# Designing a minibinder for the copper chaperone PCu(A)C

Target, PCu(A)C from Alphaproteobacteria: MNKAIFMIAAIAAAFLLQTTHARATTDNAAKTITISAAWARATFAKAKSAAAYMTLKNDTGQADRLIAVKSPIAKKVGIHRTSIEDGIMKMGAVGSIEIPAGGMAMLKPGAHHVMFMGLKEPLKEGDHFPLTLVFTKAGEIRVDVQVLKAGATGGAHKHHH

Starting binder: EEEEYSDEDLEELLRKSGFDTSNPSNVDWLEPFLDATEGLPEIEQMYLYVIMLDFVEYIEKQQ

Backbone model:
Amino acid sequence: MNKAIFMIAAIAAAFLLQTTHARATTDNAAKTITISAAWARATFAKAKSAAAYMTLKNDTGQADRLIAVKSPIAKKVGIHRTSIEDGIMKMGAVGSIEIPAGGMAMLKPGAHHVMFMGLKEPLKEGDHFPLTLVFTKAGEIRVDVQVLKAGATGGAHKHHH
Amino acid sequence: EEEEYSDEDLEELLRKSGFDTSNPSNVDWLEPFLDATEGLPEIEQMYLYVIMLDFVEYIEKQQ
């Protein structure tokens, strides 16, 4: 009688532990924006600005918008766009970036970027720093930005001293 | 809230700063460039620094 009761209790405890672990693996992350390849160039000591680049992939099934960016590394952080038209290069702030449902937005040199104005300290190759992206629907997503060489490019990460 | 430069002006500034067209990933021109632009209003220099780095990648892609 007492041994059978202990066996039932032990089986029930093991079952509860298994179901708890299974629920812990439920993939809520699959319903959000994925940020990948977040990088910035190392800066010279005199430089007071920098840019970060990344890929935003929207697997959520609905369009979303990047509407704000935040980081402790600079006095002002914003979303900017570079364009080249008729031999004129322009750069300015934009209010948001749309990421289509099931699509992507690429922040790359010569296009959209995160702009850091009033750097508190130079960015050193091999460092990382936090960046928070604010989306209308997905909410806040925090990533680490990898600092690459000062000469790094968007097509290939070329390291230079 | 917006900065613009002609390609010709950016190319001349790169040349004066010692940019090496045969090795565009070389960054030795950046310190002379920062020195040459030190007299600009701070916000303008902050824009131009990122503009010039984007422009170098743009002209590299045109090759």

None of these binders has been made or tested; all structures and binding effects are computed.

## The binder's first strand and helices

What does Met46Glu do in the binder's third helix?

Prediction: It scores far below the starting design, which remains the incumbent. Met46 lies against target Lys48, Ser49 and Met117, and its backbone hydrogen-bonds to Ser49. The variant has no reliable docking position, perhaps because a carboxylate suits this partly greasy site poorly.

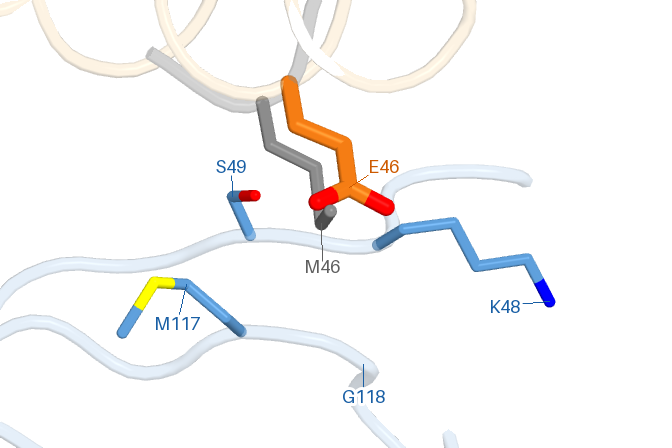
Met46Glu with target Lys48, Ser49 and Met117 (old side chain gray, new orange, target residues blue). Here and below, any dashes link polar atoms that lie close in one sampled model; a bond that most other predictions lack is treated as absent in the text.

How does Tyr5Phe fare in the first strand?

Prediction: The calculation strongly disfavors it. Tyr5 pairs backbone to backbone with target Met89. Phenylalanine could do the same, so the contacts do not explain why the modelled docking becomes uncertain.

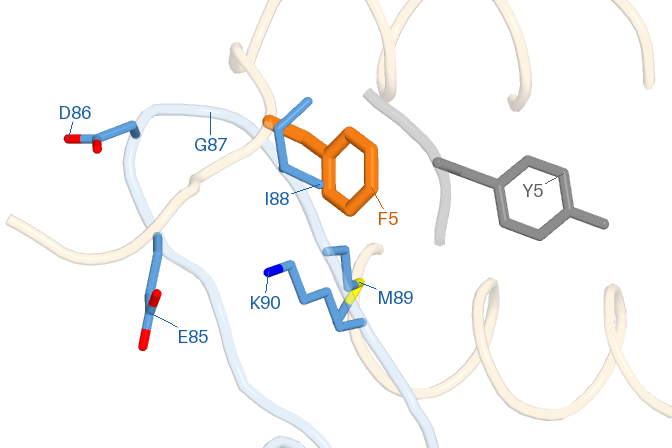
Tyr5Phe, overlaid on the incumbent's pose, near target Ile88, Met89 and Lys90.

What about Glu31Asp, in the second helix?

Prediction: The variant is predicted to bind much more weakly. Glu31 rests against target Phe44, and with aspartate no dependable complex emerges. The charge is unchanged, so shorter reach or poorer helix formation may be responsible.

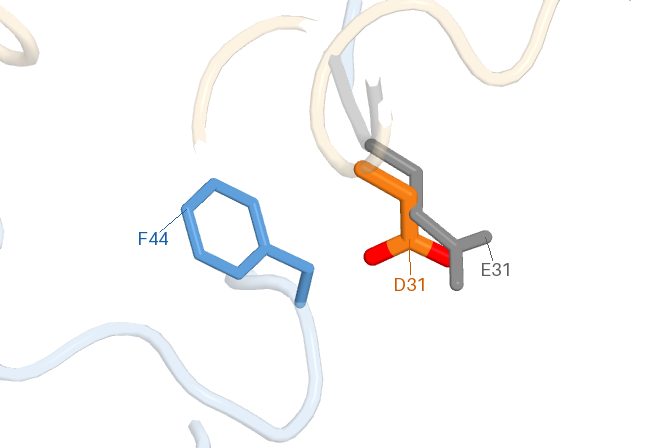
Glu31Asp beside target Phe44.

What follows from Asp54Ser, in the third helix?

Prediction: It is computed to be very unfavorable. Asp54 hydrogen-bonds to target Tyr53, Thr82 and the backbone of Gly110, and touches Pro109. Short, neutral serine probably cannot sustain that network, and the variant's placement is uncertain.

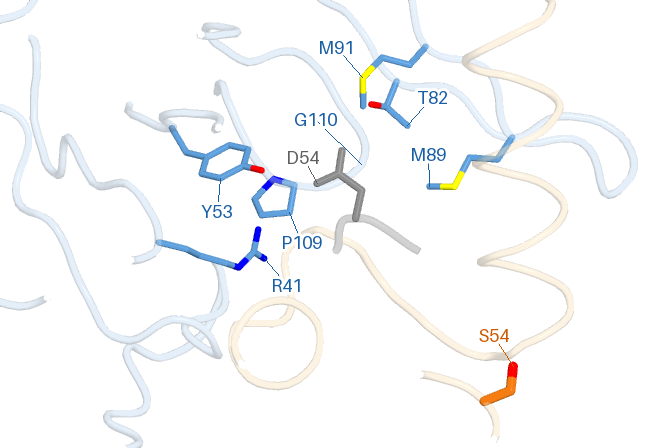
Asp54Ser, overlaid on the incumbent's pose, with target Tyr53, Thr82, Pro109 and Gly110.

How do Glu2Arg, Glu3Gly, Glu42Ala and Tyr49Leu fare together?

Prediction: They score far below the incumbent. In the starting design Glu2 only grazes the target, Glu3 pairs with the backbone of target Met91, and Glu42 and Tyr49 touch target Lys48 and Ala47 respectively. Glycine may loosen the strand, but the variant docks unreliably and no mutation can be singled out.

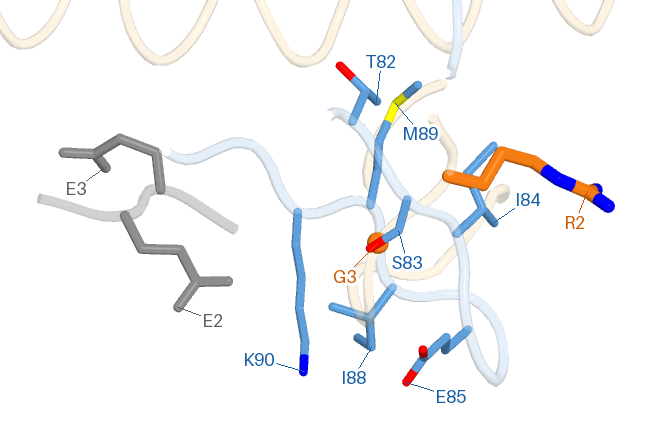
Glu2Arg and Glu3Gly, overlaid on the incumbent's pose, near target Ile88, Met89 and Lys90.

## The target-facing side of the third helix

What is the effect of Tyr47His?

Prediction: The variant is predicted to bind worse. Tyr47 hydrogen-bonds to target His80 and sits against it, Met91 and Met117. Histidine keeps both methionines but loses His80, suggesting that tyrosine's reach matters. A new salt bridge from binder Glu4 to target Lys90 does not compensate.

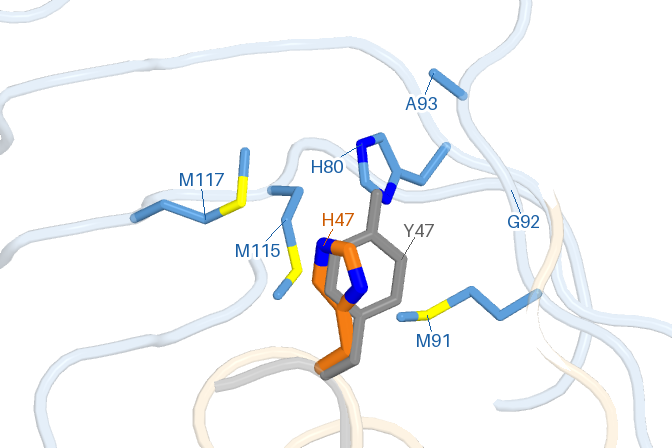
Tyr47His with target His80, Met91 and Met117.

Does Ile43Val matter?

Prediction: It scores about level with the incumbent and is not kept. Neither side chain touches the target consistently, which fits the indifference to one methyl group.

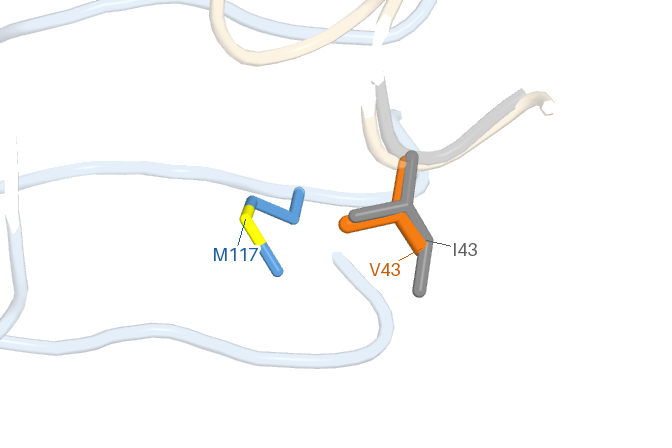
Ile43Val near target Met117.

And Tyr47Ala?

Prediction: This variant is strongly disfavored by the calculation, with no settled binding position. Alanine removes both the hydroxyl that reaches target His80 and the ring against target Met91 and Met117. Histidine's milder penalty suggests that the ring itself contributes.

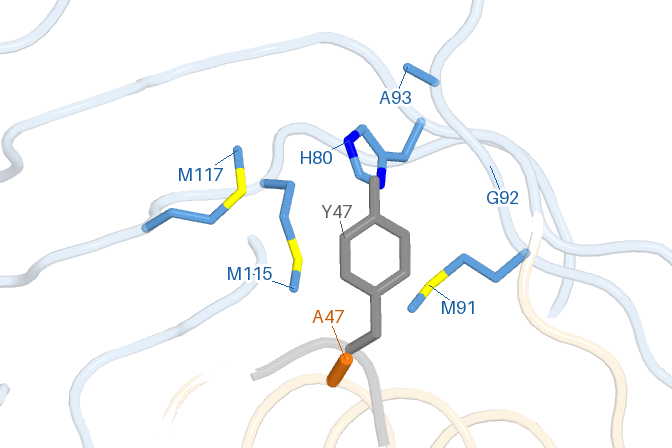
Tyr47Ala with target His80, Met91 and Met117.

What happens with Leu53Ile?

Prediction: It is computed to be unfavorable. Both residues lie against target Arg41, and binder Glu4 gains a salt bridge to target Lys90, so the contacts offer no explanation. Isoleucine's branching near the backbone may suit the helix less well.

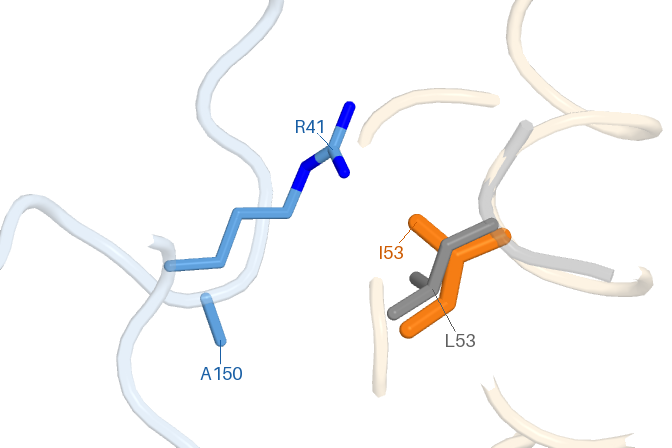
Leu53Ile with target Arg41 and Ala150.

What comes of combining Tyr5Phe, Ile51Arg, Met52Gly and Glu57Val?

Prediction: Much weaker binding is predicted, without a trustworthy pose. Arginine puts a charge where Ile51 meets target Met89 and Met91, valine cannot form Glu57's salt bridge to target Arg41, and glycine may destabilize the helix. Tyr5Phe was already costly alone, so blame cannot be apportioned.

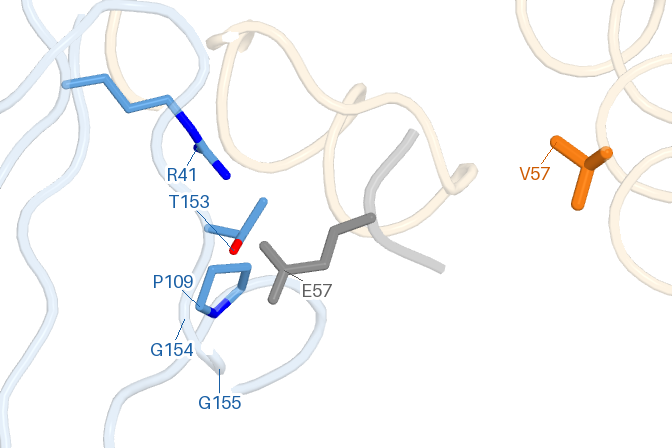
Glu57Val, overlaid on the incumbent's pose, with target Arg41, Pro109 and Thr153.

How does Ile51Met compare?

Prediction: It is predicted to bind more tightly and becomes the incumbent. Methionine retains isoleucine's contacts with target Met89 and Met91 and adds Lys90, although binder Leu34 loses target Ala47. A flexible, unbranched, nonpolar chain plausibly fits this strand more closely.

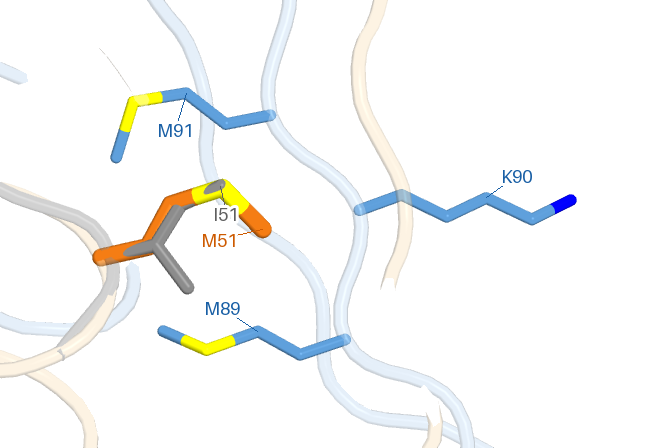
Ile51Met against target Met89, Lys90 and Met91.

What do Glu3Phe, Asp7Asn, Tyr49Glu and Val50Ile do on that background?

Prediction: The variant scores above the incumbent and replaces it, carrying all four mutations forward. Phe3 and Asn7 preserve the backbone bonds to target Met91 and Gly87. Where Tyr49 touched only target Ala47, Glu49 also hydrogen-bonds to the Lys48 backbone and to Ser49. Ile50 trades target Met115 for Ser49.

Elsewhere, binder Glu38 gains a salt bridge to target Lys46, while binder Asp54 loses its bonds to target Arg41 and Tyr53. Glu49's hydrogen bonds are a plausible source of the gain, but its contribution is not isolated.

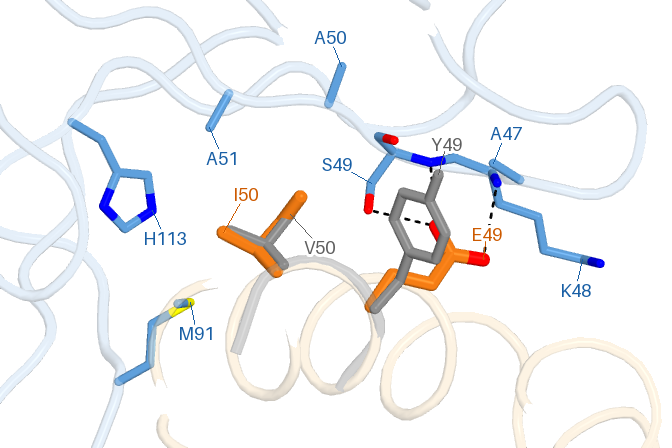
Val50Ile and Tyr49Glu with target Ala47, Lys48, Ser49, Ala50 and Ala51.

Where do Glu4Gly, Val27Ile, Glu49Trp and Ile50Phe lead?

Prediction: They are computed to be highly unfavorable. Gly4 gives up most of Glu4's contact with target Ile88 and Lys90, and Ile27, in a loop, keeps target Phe44 but loses Ala150. Trp49 loses the glutamate's hydrogen bonds, while Phe50 exchanges target His113 for Met115. Any of these could contribute.

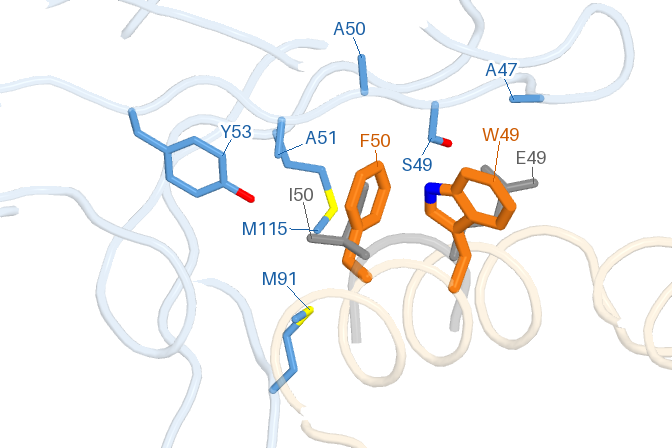
Ile50Phe and Glu49Trp with target Ala47, Ser49, Ala51, Met91 and Met115.

## The strand and the ends of the third helix

How do Ser6Lys, Glu42Asp, Ile43Thr and Glu57Tyr perform?

Prediction: The calculation is essentially neutral, and the incumbent stays. Binder positions 6 and 43 hardly engage the target before or after. Asp42 turns a contact with target Lys48 into a salt bridge. Tyr57 keeps target Pro109 and Thr153 but loses the bonds to Arg41 and Gly154, so gains and losses may cancel.

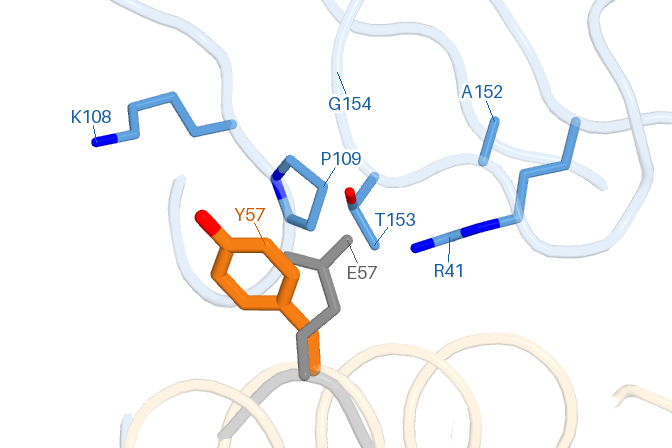
Glu57Tyr with target Arg41, Pro109, Thr153 and Gly154.

What about Asn7Ile, Ile43Val, Tyr47Glu and Glu49Ala?

Prediction: This variant is predicted to bind far worse, and its docking is unresolved. It alters the residue paired with target Gly87, removes Glu49's hydrogen-bonding side chain and puts a charge where Tyr47 meets target Met91 and Met115. The earlier single mutations make position 47 a likelier cause than 43, without settling it.

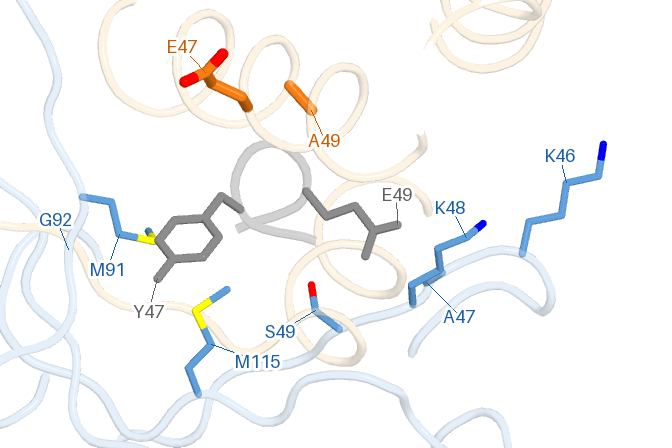
Tyr47Glu and Glu49Ala, overlaid on the incumbent's pose, near target Lys48, Ser49, Met91 and Met115.

What is the result of Phe3Trp, Glu4Val, Asn7Ser and Met51Trp?

Prediction: The set scores far below the incumbent. Trp3 and Ser7 keep their backbone pairing, but Val4 loses target Ile88 and Trp51 loses target Lys90. Binder Asp54 also loses its packing against target Thr82 while regaining the Arg41 salt bridge. Tryptophan may be too bulky at 51, though it is not tried alone.

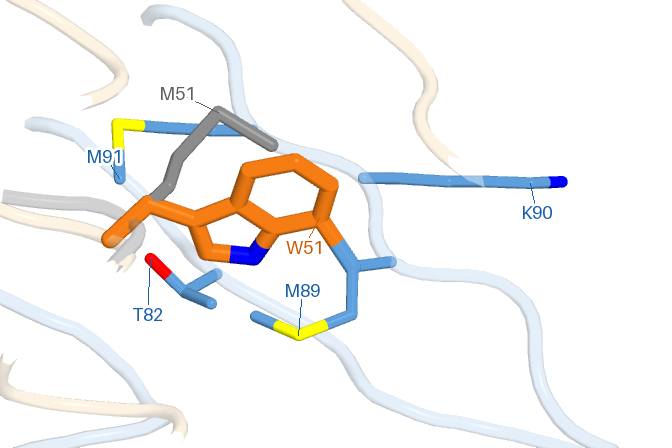
Met51Trp with target Thr82, Met89, Lys90 and Met91.

How do Tyr5Phe, Ile50Val, Leu53Gln and Glu57Val fare together?

Prediction: Predicted binding is about unchanged, so the incumbent is retained. Phe5 still pairs with target Met89, Val50 recovers target Met115 in place of Ser49, and Gln53 still touches target Arg41. Val57 loses its salt bridge to that arginine, but binder Asp54 forms one, possibly compensating. The earlier penalty for Tyr5Phe evidently depends on the surrounding sequence.

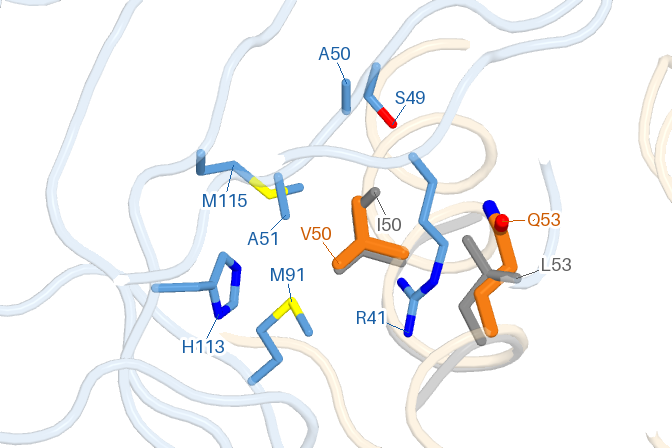
Ile50Val and Leu53Gln with target Arg41, Ala50, Ala51, His113 and Met115.

## The whole interface

The best design carries Glu3Phe, Asp7Asn, Tyr49Glu, Val50Ile and Ile51Met. It scores far above the start, and its interface is modelled with confidence.

Final binder: EEFEYSNEDLEELLRKSGFDTSNPSNVDWLEPFLDATEGLPEIEQMYLEIMMLDFVEYIEKQQ

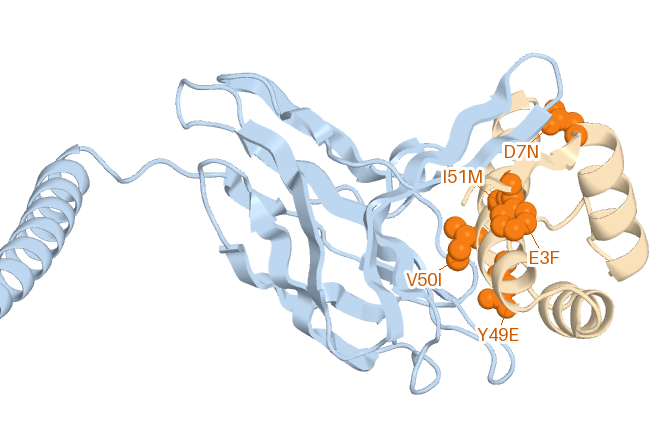
The final complex, with the target pale blue, the binder pale orange and the mutated side chains as orange spheres.

The predictions favor a binder that pairs with the backbone of target Met91, Met89 and Gly87 through positions 3, 5 and 7, and lays its third helix across the target's methionines. That helix does best with methionine at 46 and 51, tyrosine at 47 reaching target His80, and valine or isoleucine at 50.

Around this core, the calculations favor Asp54 near target Thr82 and Gly110, Glu31 over aspartate beside target Phe44, and leucine over isoleucine at 53. Glu49 against target Lys48 and Ser49 looks useful, though the evidence comes only from combinations. Positions 43 and 57 appear more forgiving.

The predictions argue against shortening the side chains at 31, 47 or 54, and against an acid at 46. Less certainly, they disfavor charge at 47 or 51, large aromatics at 50 or 51, and glycine in the pairing strand.